The target is a ModE family transcriptional regulator from Thermodesulfobacteriota, possibly a single domain of it. Its binding site combines an exposed strand with the faces of neighbouring helices.

Target sequence: MNGGNCTIHSKIWIEDKTGHVIFGEGRSRILEAVDRLRSLQAAAVELKMSYRALWGRIKASEERLGQPLVAREGKGSRLTPYGRDLLTRYRELQQRIRQEADTAFAGFWTSEEGSQETEA

Starting binder, a 92-residue minibinder: MEEEEEKYALELKFEFDEEGRLTADLRVVISDSRALDVFMELMDKDVESIFSEEGLRKFAEIFAEALKERPGIDVSEFKVKLEVGSSDEEDQ

Modelled complex:
Amino acid sequence: MNGGNCTIHSKIWIEDKTGHVIFGEGRSRILEAVDRLRSLQAAAVELKMSYRALWGRIKASEERLGQPLVAREGKGSRLTPYGRDLLTRYRELQQRIRQEADTAFAGFWTSEEGSQETEA
Amino acid sequence: MEEEEEKYALELKFEFDEEGRLTADLRVVISDSRALDVFMELMDKDVESIFSEEGLRKFAEIFAEALKERPGIDVSEFKVKLEVGSSDEEDQ
Repeated sequence: MNGGNCTIHSKIWIEDKTGHVIFGEGRSRILEAVDRLRSLQAAAVELKMSYRALWGRIKASEERLGQPLVAREGKGSRLTPYGRDLLTRYRELQQRIRQEADTAFAGFWTSEEGSQETEA
Repeated sequence: MEEEEEKYALELKFEFDEEGRLTADLRVVISDSRALDVFMELMDKDVESIFSEEGLRKFAEIFAEALKERPGIDVSEFKVKLEVGSSDEEDQ
């Protein structure tokens, strides 16, 4: 099952003051799919979401950000420049957080393996 | 208004999951969406510093100062928290 490789799993999410998600891993996956497929419908199918759920999450993020993330282009859809920039920066930040967390805690796991106890 | 809710927050939490794997979760609260770009730019420069309480607080101070340069952004409430969780497991 497990290959014996351990990596730190990390998440980043940004909320507004009412606790609603502005952007995070789920929204980043939606934007990635829209960018590649140029269709909200196709993105919903690929991500196994209803169209309504996918659209609702995009619109919620746009309202919370005050910026459009997706725009119509002809008969399809594309990311806005703002949406593209946000997606790119989020992915880079998430990668750096994972890397820095791995580095910060690399020794922690090895000391845990060496624990011993004694009988008295 | 009379809200005492956090308007900006940085919370970094380290936990071990059921399988003993370390997770590092960063929750960011921003009250004004214009702050997101500022946050992203500052974090790009300084992400390694947030892995200590002192560094996280310093980052938050720099972030708040940058936001004060923007008209209409109110940073009067800024919460910073570093939390390390642990699971109790029997000695092996």

Every verdict on binding comes from a prediction, and the structures too are computed rather than measured. Each step makes one swap in the reference, the best binder so far, and only improvements are carried forward.

## Step 1: V47Q

Does V47Q reduce the binder's predicted hold on the target? Yes, the hold is reduced. V47, in the binder's second helix, packs against the target's R96 and I97. Glutamine trades that packing for a backbone hydrogen bond with R96, while binder D44 loses its own. A polar side chain seems to suit this spot poorly.

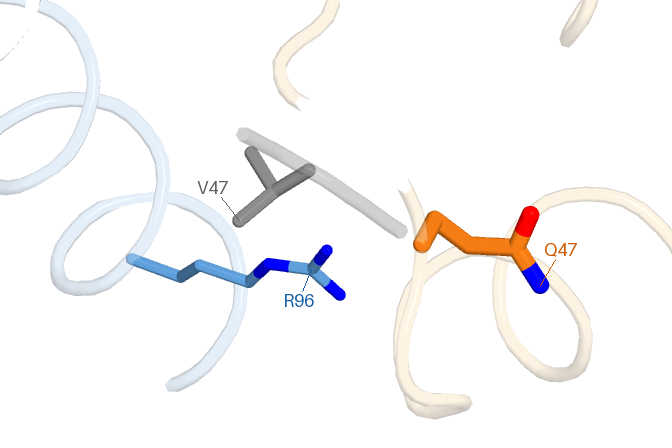
V47Q near target R96, with the old binder laid onto the new pose, the old side chain gray, the new one orange and target residues blue. Dashes in these pictures mark polar contacts in a single prediction; some don't hold up in repeat predictions, and the text doesn't count them.

## Step 2: M40F

Is M40F expected to enhance or reduce affinity? It is expected to enhance it. From the binder's first helix, M40 lies against the target's R89, Y90 and L93. Phenylalanine keeps these partners and also reaches L86, so its broad, rigid ring probably fills this largely hydrophobic patch better. The variant becomes the reference.

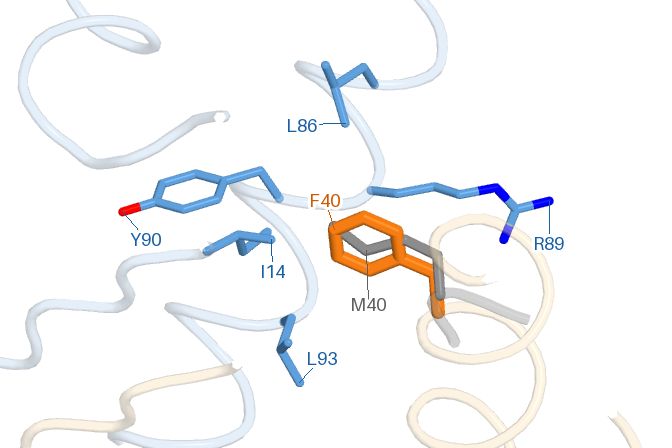
M40F with target I14, L86, R89, Y90 and L93.

## Step 3: D44L

Would the D44L variant outcompete the reference? Plausibly not; they are predicted to be evenly matched. D44, in the first helix, forms a salt bridge with target R96 but sits near the like-charged E92. Leucine loses both attraction and repulsion, keeps the backbone hydrogen bond, and packs against target R89, E92 and L93. These changes may cancel.

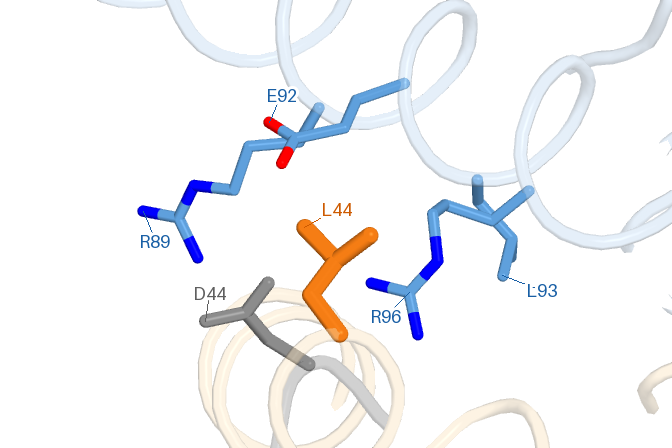
D44L with target R89, E92, L93 and R96.

## Step 4: V47E

Does the V47E variant bind more tightly than the reference? No, predicted binding is far weaker. Valine rests against target R96, whereas glutamate finds no lasting partner, and binder D44 loses its salt bridge to that arginine. Together with V47Q, this suggests that the position needs nonpolar packing, even beside a positive charge.

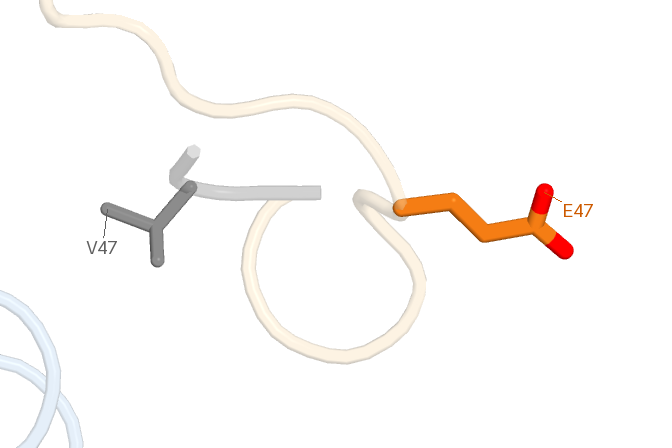
V47E, with the old binder laid onto the new pose and no target residue close enough to draw.

## Step 5: L26F

Does L26F improve affinity for the target? No, predicted affinity drops. L26 sits in the binder's second strand, which pairs with the target's strand. Phenylalanine keeps the backbone bonds to target K11 and W13 and the packing on I12 and I97, but binder A24 and D25 lose hydrogen bonds. The bulkier ring may strain the pairing.

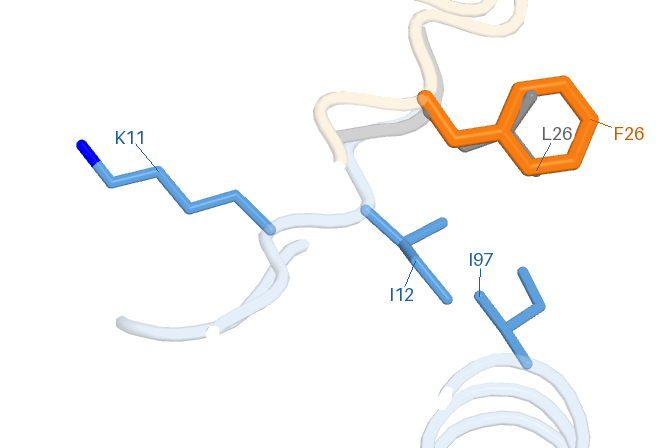
L26F with target K11, I12 and I97.

## Step 6: E5W

Is the E5W variant at least as good as the reference? No, it is predicted to fall far short. E5, in a binder loop, only grazes target K17. With tryptophan, the binder cannot be placed on the target with confidence, so the contacts do not reveal the cause.

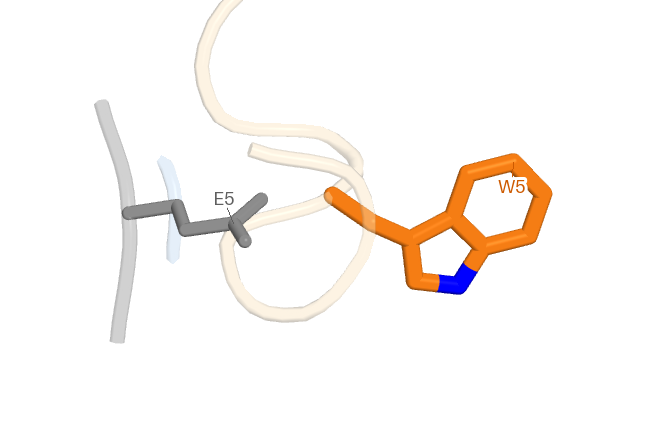
E5W, with the variant laid onto the earlier design's pose and no target residue close enough to draw.

## Step 7: K7R

Does K7R loosen the binder's hold? No, the predicted hold is about the same. In the binder's first strand, lysine and arginine alike just brush target K17. Binder E5 gains a backbone hydrogen bond with K17, but exchanging positive side chains at this fringe seems to matter little.

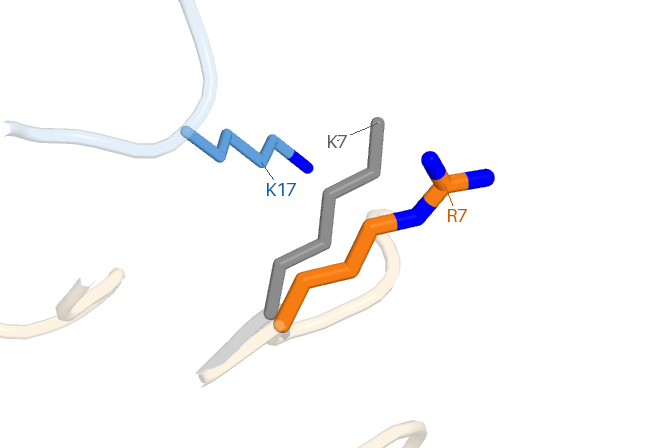
K7R with target K17.

## Step 8: F16S

Is F16S expected to raise or lower affinity? It is expected to do neither. F16, also in the first strand, packs against target F105, while the small, polar serine makes no consistent contact. The ring may be dispensable because binder F14 and L22 also cover F105.

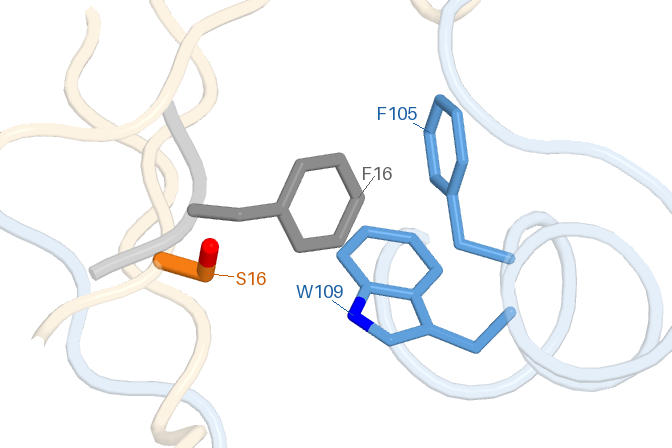
F16S with target F105 and W109.

## Step 9: P71V

Would the P71V variant outcompete the reference? Yes, the prediction suggests it would. Neither proline nor valine at this position in the third helix has a stable target contact, and binder S31 stops packing on target K17. The contacts do not explain the gain, though removing a proline could steady the helix. The reference now carries M40F+P71V.

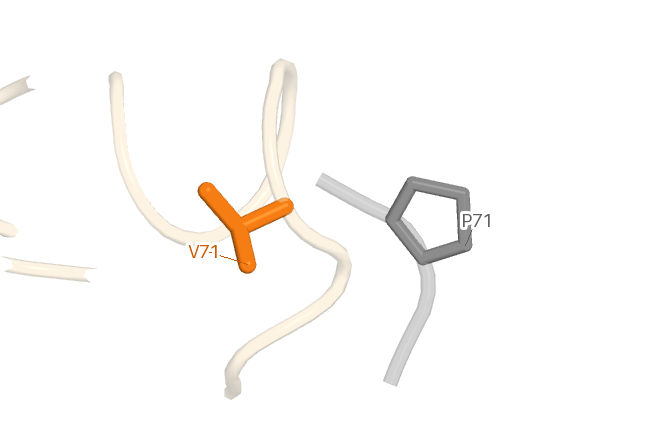
P71V, with the old binder laid onto the new pose and no target residue close enough to draw.

## Step 10: F40M

Does the F40M variant bind more tightly than the reference? No, computed binding is much weaker. In the reference, F40 touches target I14, L86, R89, Y90 and L93. Restoring methionine keeps only R89 and Y90, and binder D37 loses its salt bridge with R89. The ring's wider coverage appears to matter with V71 present too.

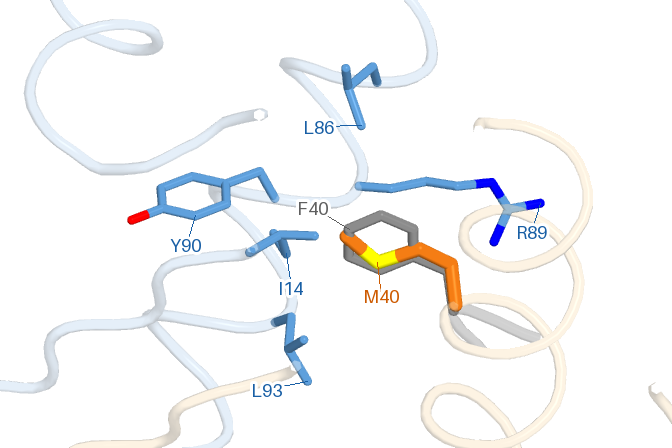
F40M with target I14, L86, R89, Y90 and L93.

## Step 11: L22K

Does L22K improve affinity? No, modelled affinity is steady. L22, in the second strand, packs against target I8 and F105 and shares backbone hydrogen bonding with H9. Lysine keeps all of this and also reaches target W109. Its long hydrocarbon stem can probably stand in for leucine.

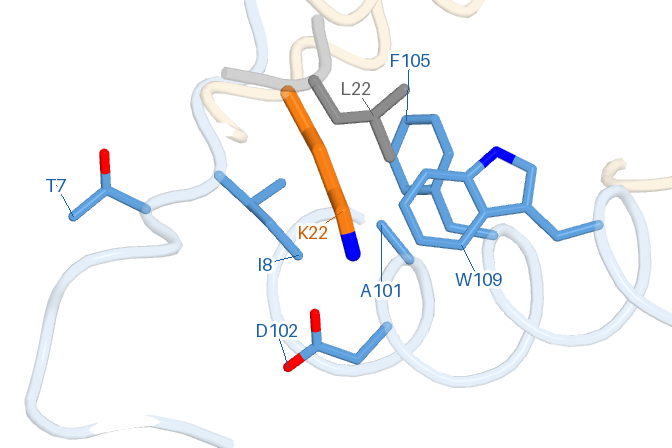
L22K with target T7, I8, A101, D102, F105 and W109.

## Step 12: I30V

Does the I30V variant at least match the reference? No, it is predicted to fall short. At the end of the second strand, I30 packs against target I14 and I22. Valine retains the backbone pairing with target E15 but loses both packing contacts, apparently because it is one carbon too short.

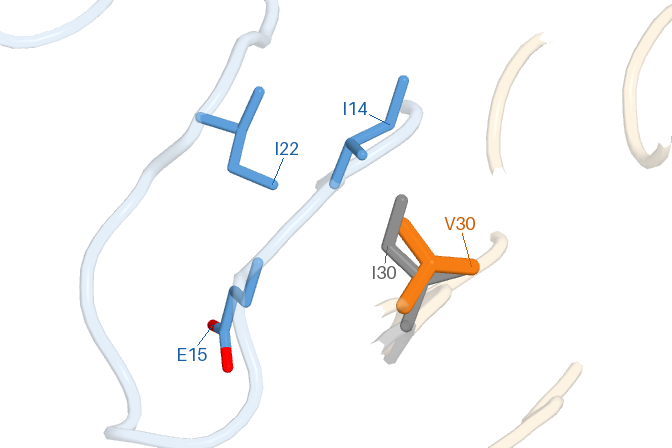
I30V with target I14, E15 and I22.

## Step 13: T23N

Does T23N weaken the binder's hold? No, the computed hold is essentially unaffected. T23, in the second strand, leans on target H9, which asparagine hardly reaches. Elsewhere, binder F16 gains target F108 and binder F51 loses target A104. The threonine contact seems to contribute little.

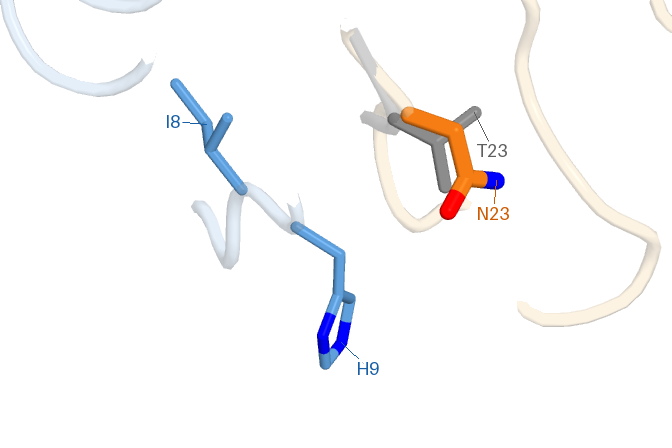
T23N with target I8 and H9.

## Step 14: L26A

Is L26A expected to enhance or reduce affinity? It is expected to reduce it sharply. Alanine preserves the backbone pairing and still touches target I12, but it no longer reaches I97, and binder F51 loses I97 as well. With phenylalanine also faring worse, this position appears to need a side chain of about leucine's size.

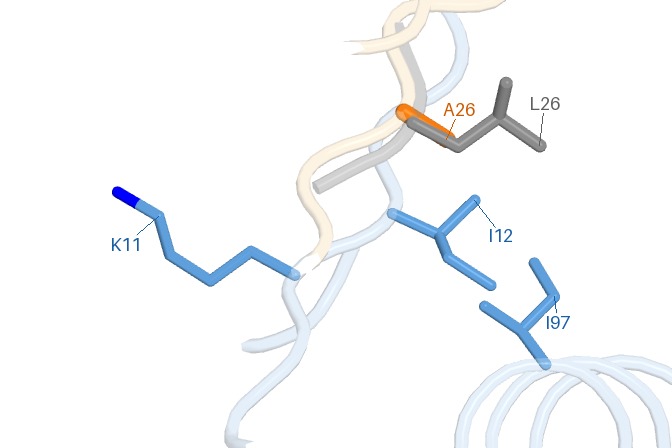
L26A with target K11, I12 and I97.

## Step 15: A24V

Would the A24V variant outcompete the reference? Plausibly not; their predicted binding is about even. Alanine, in the second strand, makes backbone hydrogen bonds with target H9 and S10. Valine adds one with K11 and packs on I97, but binder D25 loses its bond to K11 and binder L26 loses I97. Contacts seem merely to be redistributed.

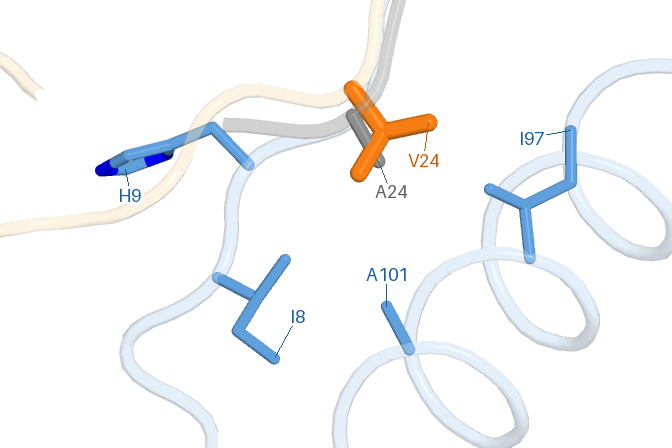
A24V with target I8, H9, I97 and A101.

## Step 16: S31P

Does the S31P variant bind more tightly than the reference? No, predicted binding is essentially unchanged. Serine, in the loop after the second strand, skims target K17, and proline skims both D16 and K17. Binder Y8 and I30 gain contacts with K17, with no clear benefit. This loop seems to tolerate proline's rigidity.

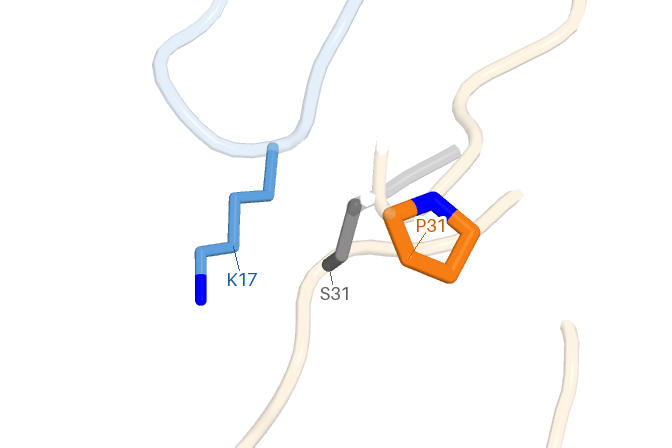
S31P with target K17.

## Step 17: D37K

Does D37K improve affinity? No, predicted affinity drops steeply. D37, in the first helix, forms a salt bridge with target R89, while lysine has no persistent target contact. Reversing the charge removes that attraction and probably introduces repulsion from the arginine.

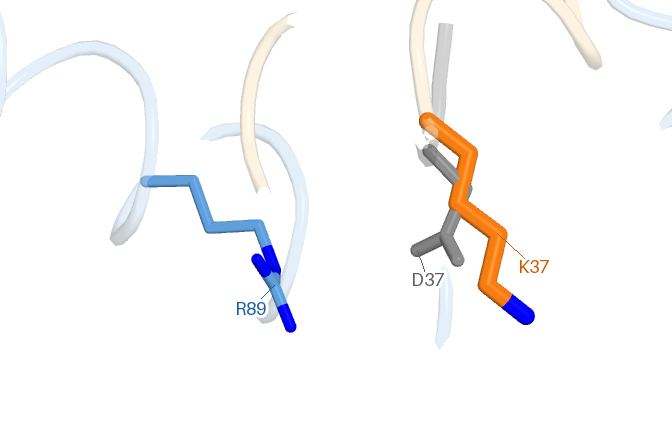
D37K with target R89.

## What the target wants

The best design is M40F+P71V, which is predicted to bind far better than the starting binder and has a confidently modelled interface.

Final sequence: MEEEEEKYALELKFEFDEEGRLTADLRVVISDSRALDVFFELMDKDVESIFSEEGLRKFAEIFAEALKERVGIDVSEFKVKLEVGSSDEEDQ

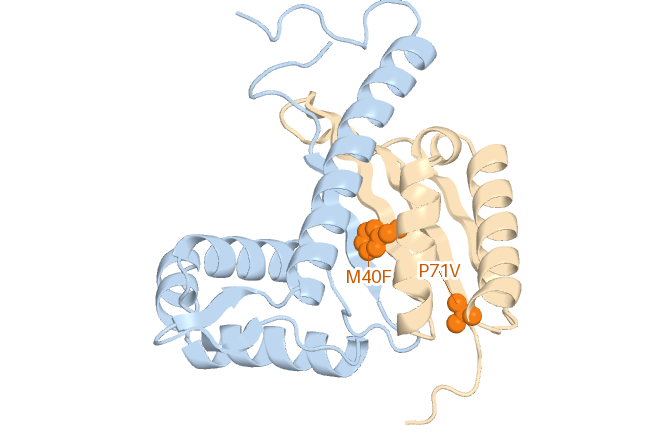
The final complex, with the target pale blue, the binder pale orange and the side chains that differ from the start as orange spheres.

The predictions favor a binder whose strand, from position 22 to 30, pairs with target H9 to E15 and carries well-fitted hydrophobic side chains. Leucine at 26 meets target I12 and I97, and isoleucine at 30 reaches target I14 and I22.

From the binder's helices, they favor phenylalanine at 40 against the patch around target L86, Y90 and L93, aspartate at 37 opposite target R89, and valine at 47 against target R96. Binder F51 also packs on the target's long helix, though no swap tests it. Valine is preferred to proline at 71, away from the interface.

Binder positions 7, 16, 22, 23, 24, 31 and 44 each tolerate the one swap tried. The predictions argue against polar or acidic residues at 47, a much larger or smaller side chain at 26, a shorter one at 30, methionine at 40, a positive charge at 37 and, for unclear reasons, tryptophan at 5.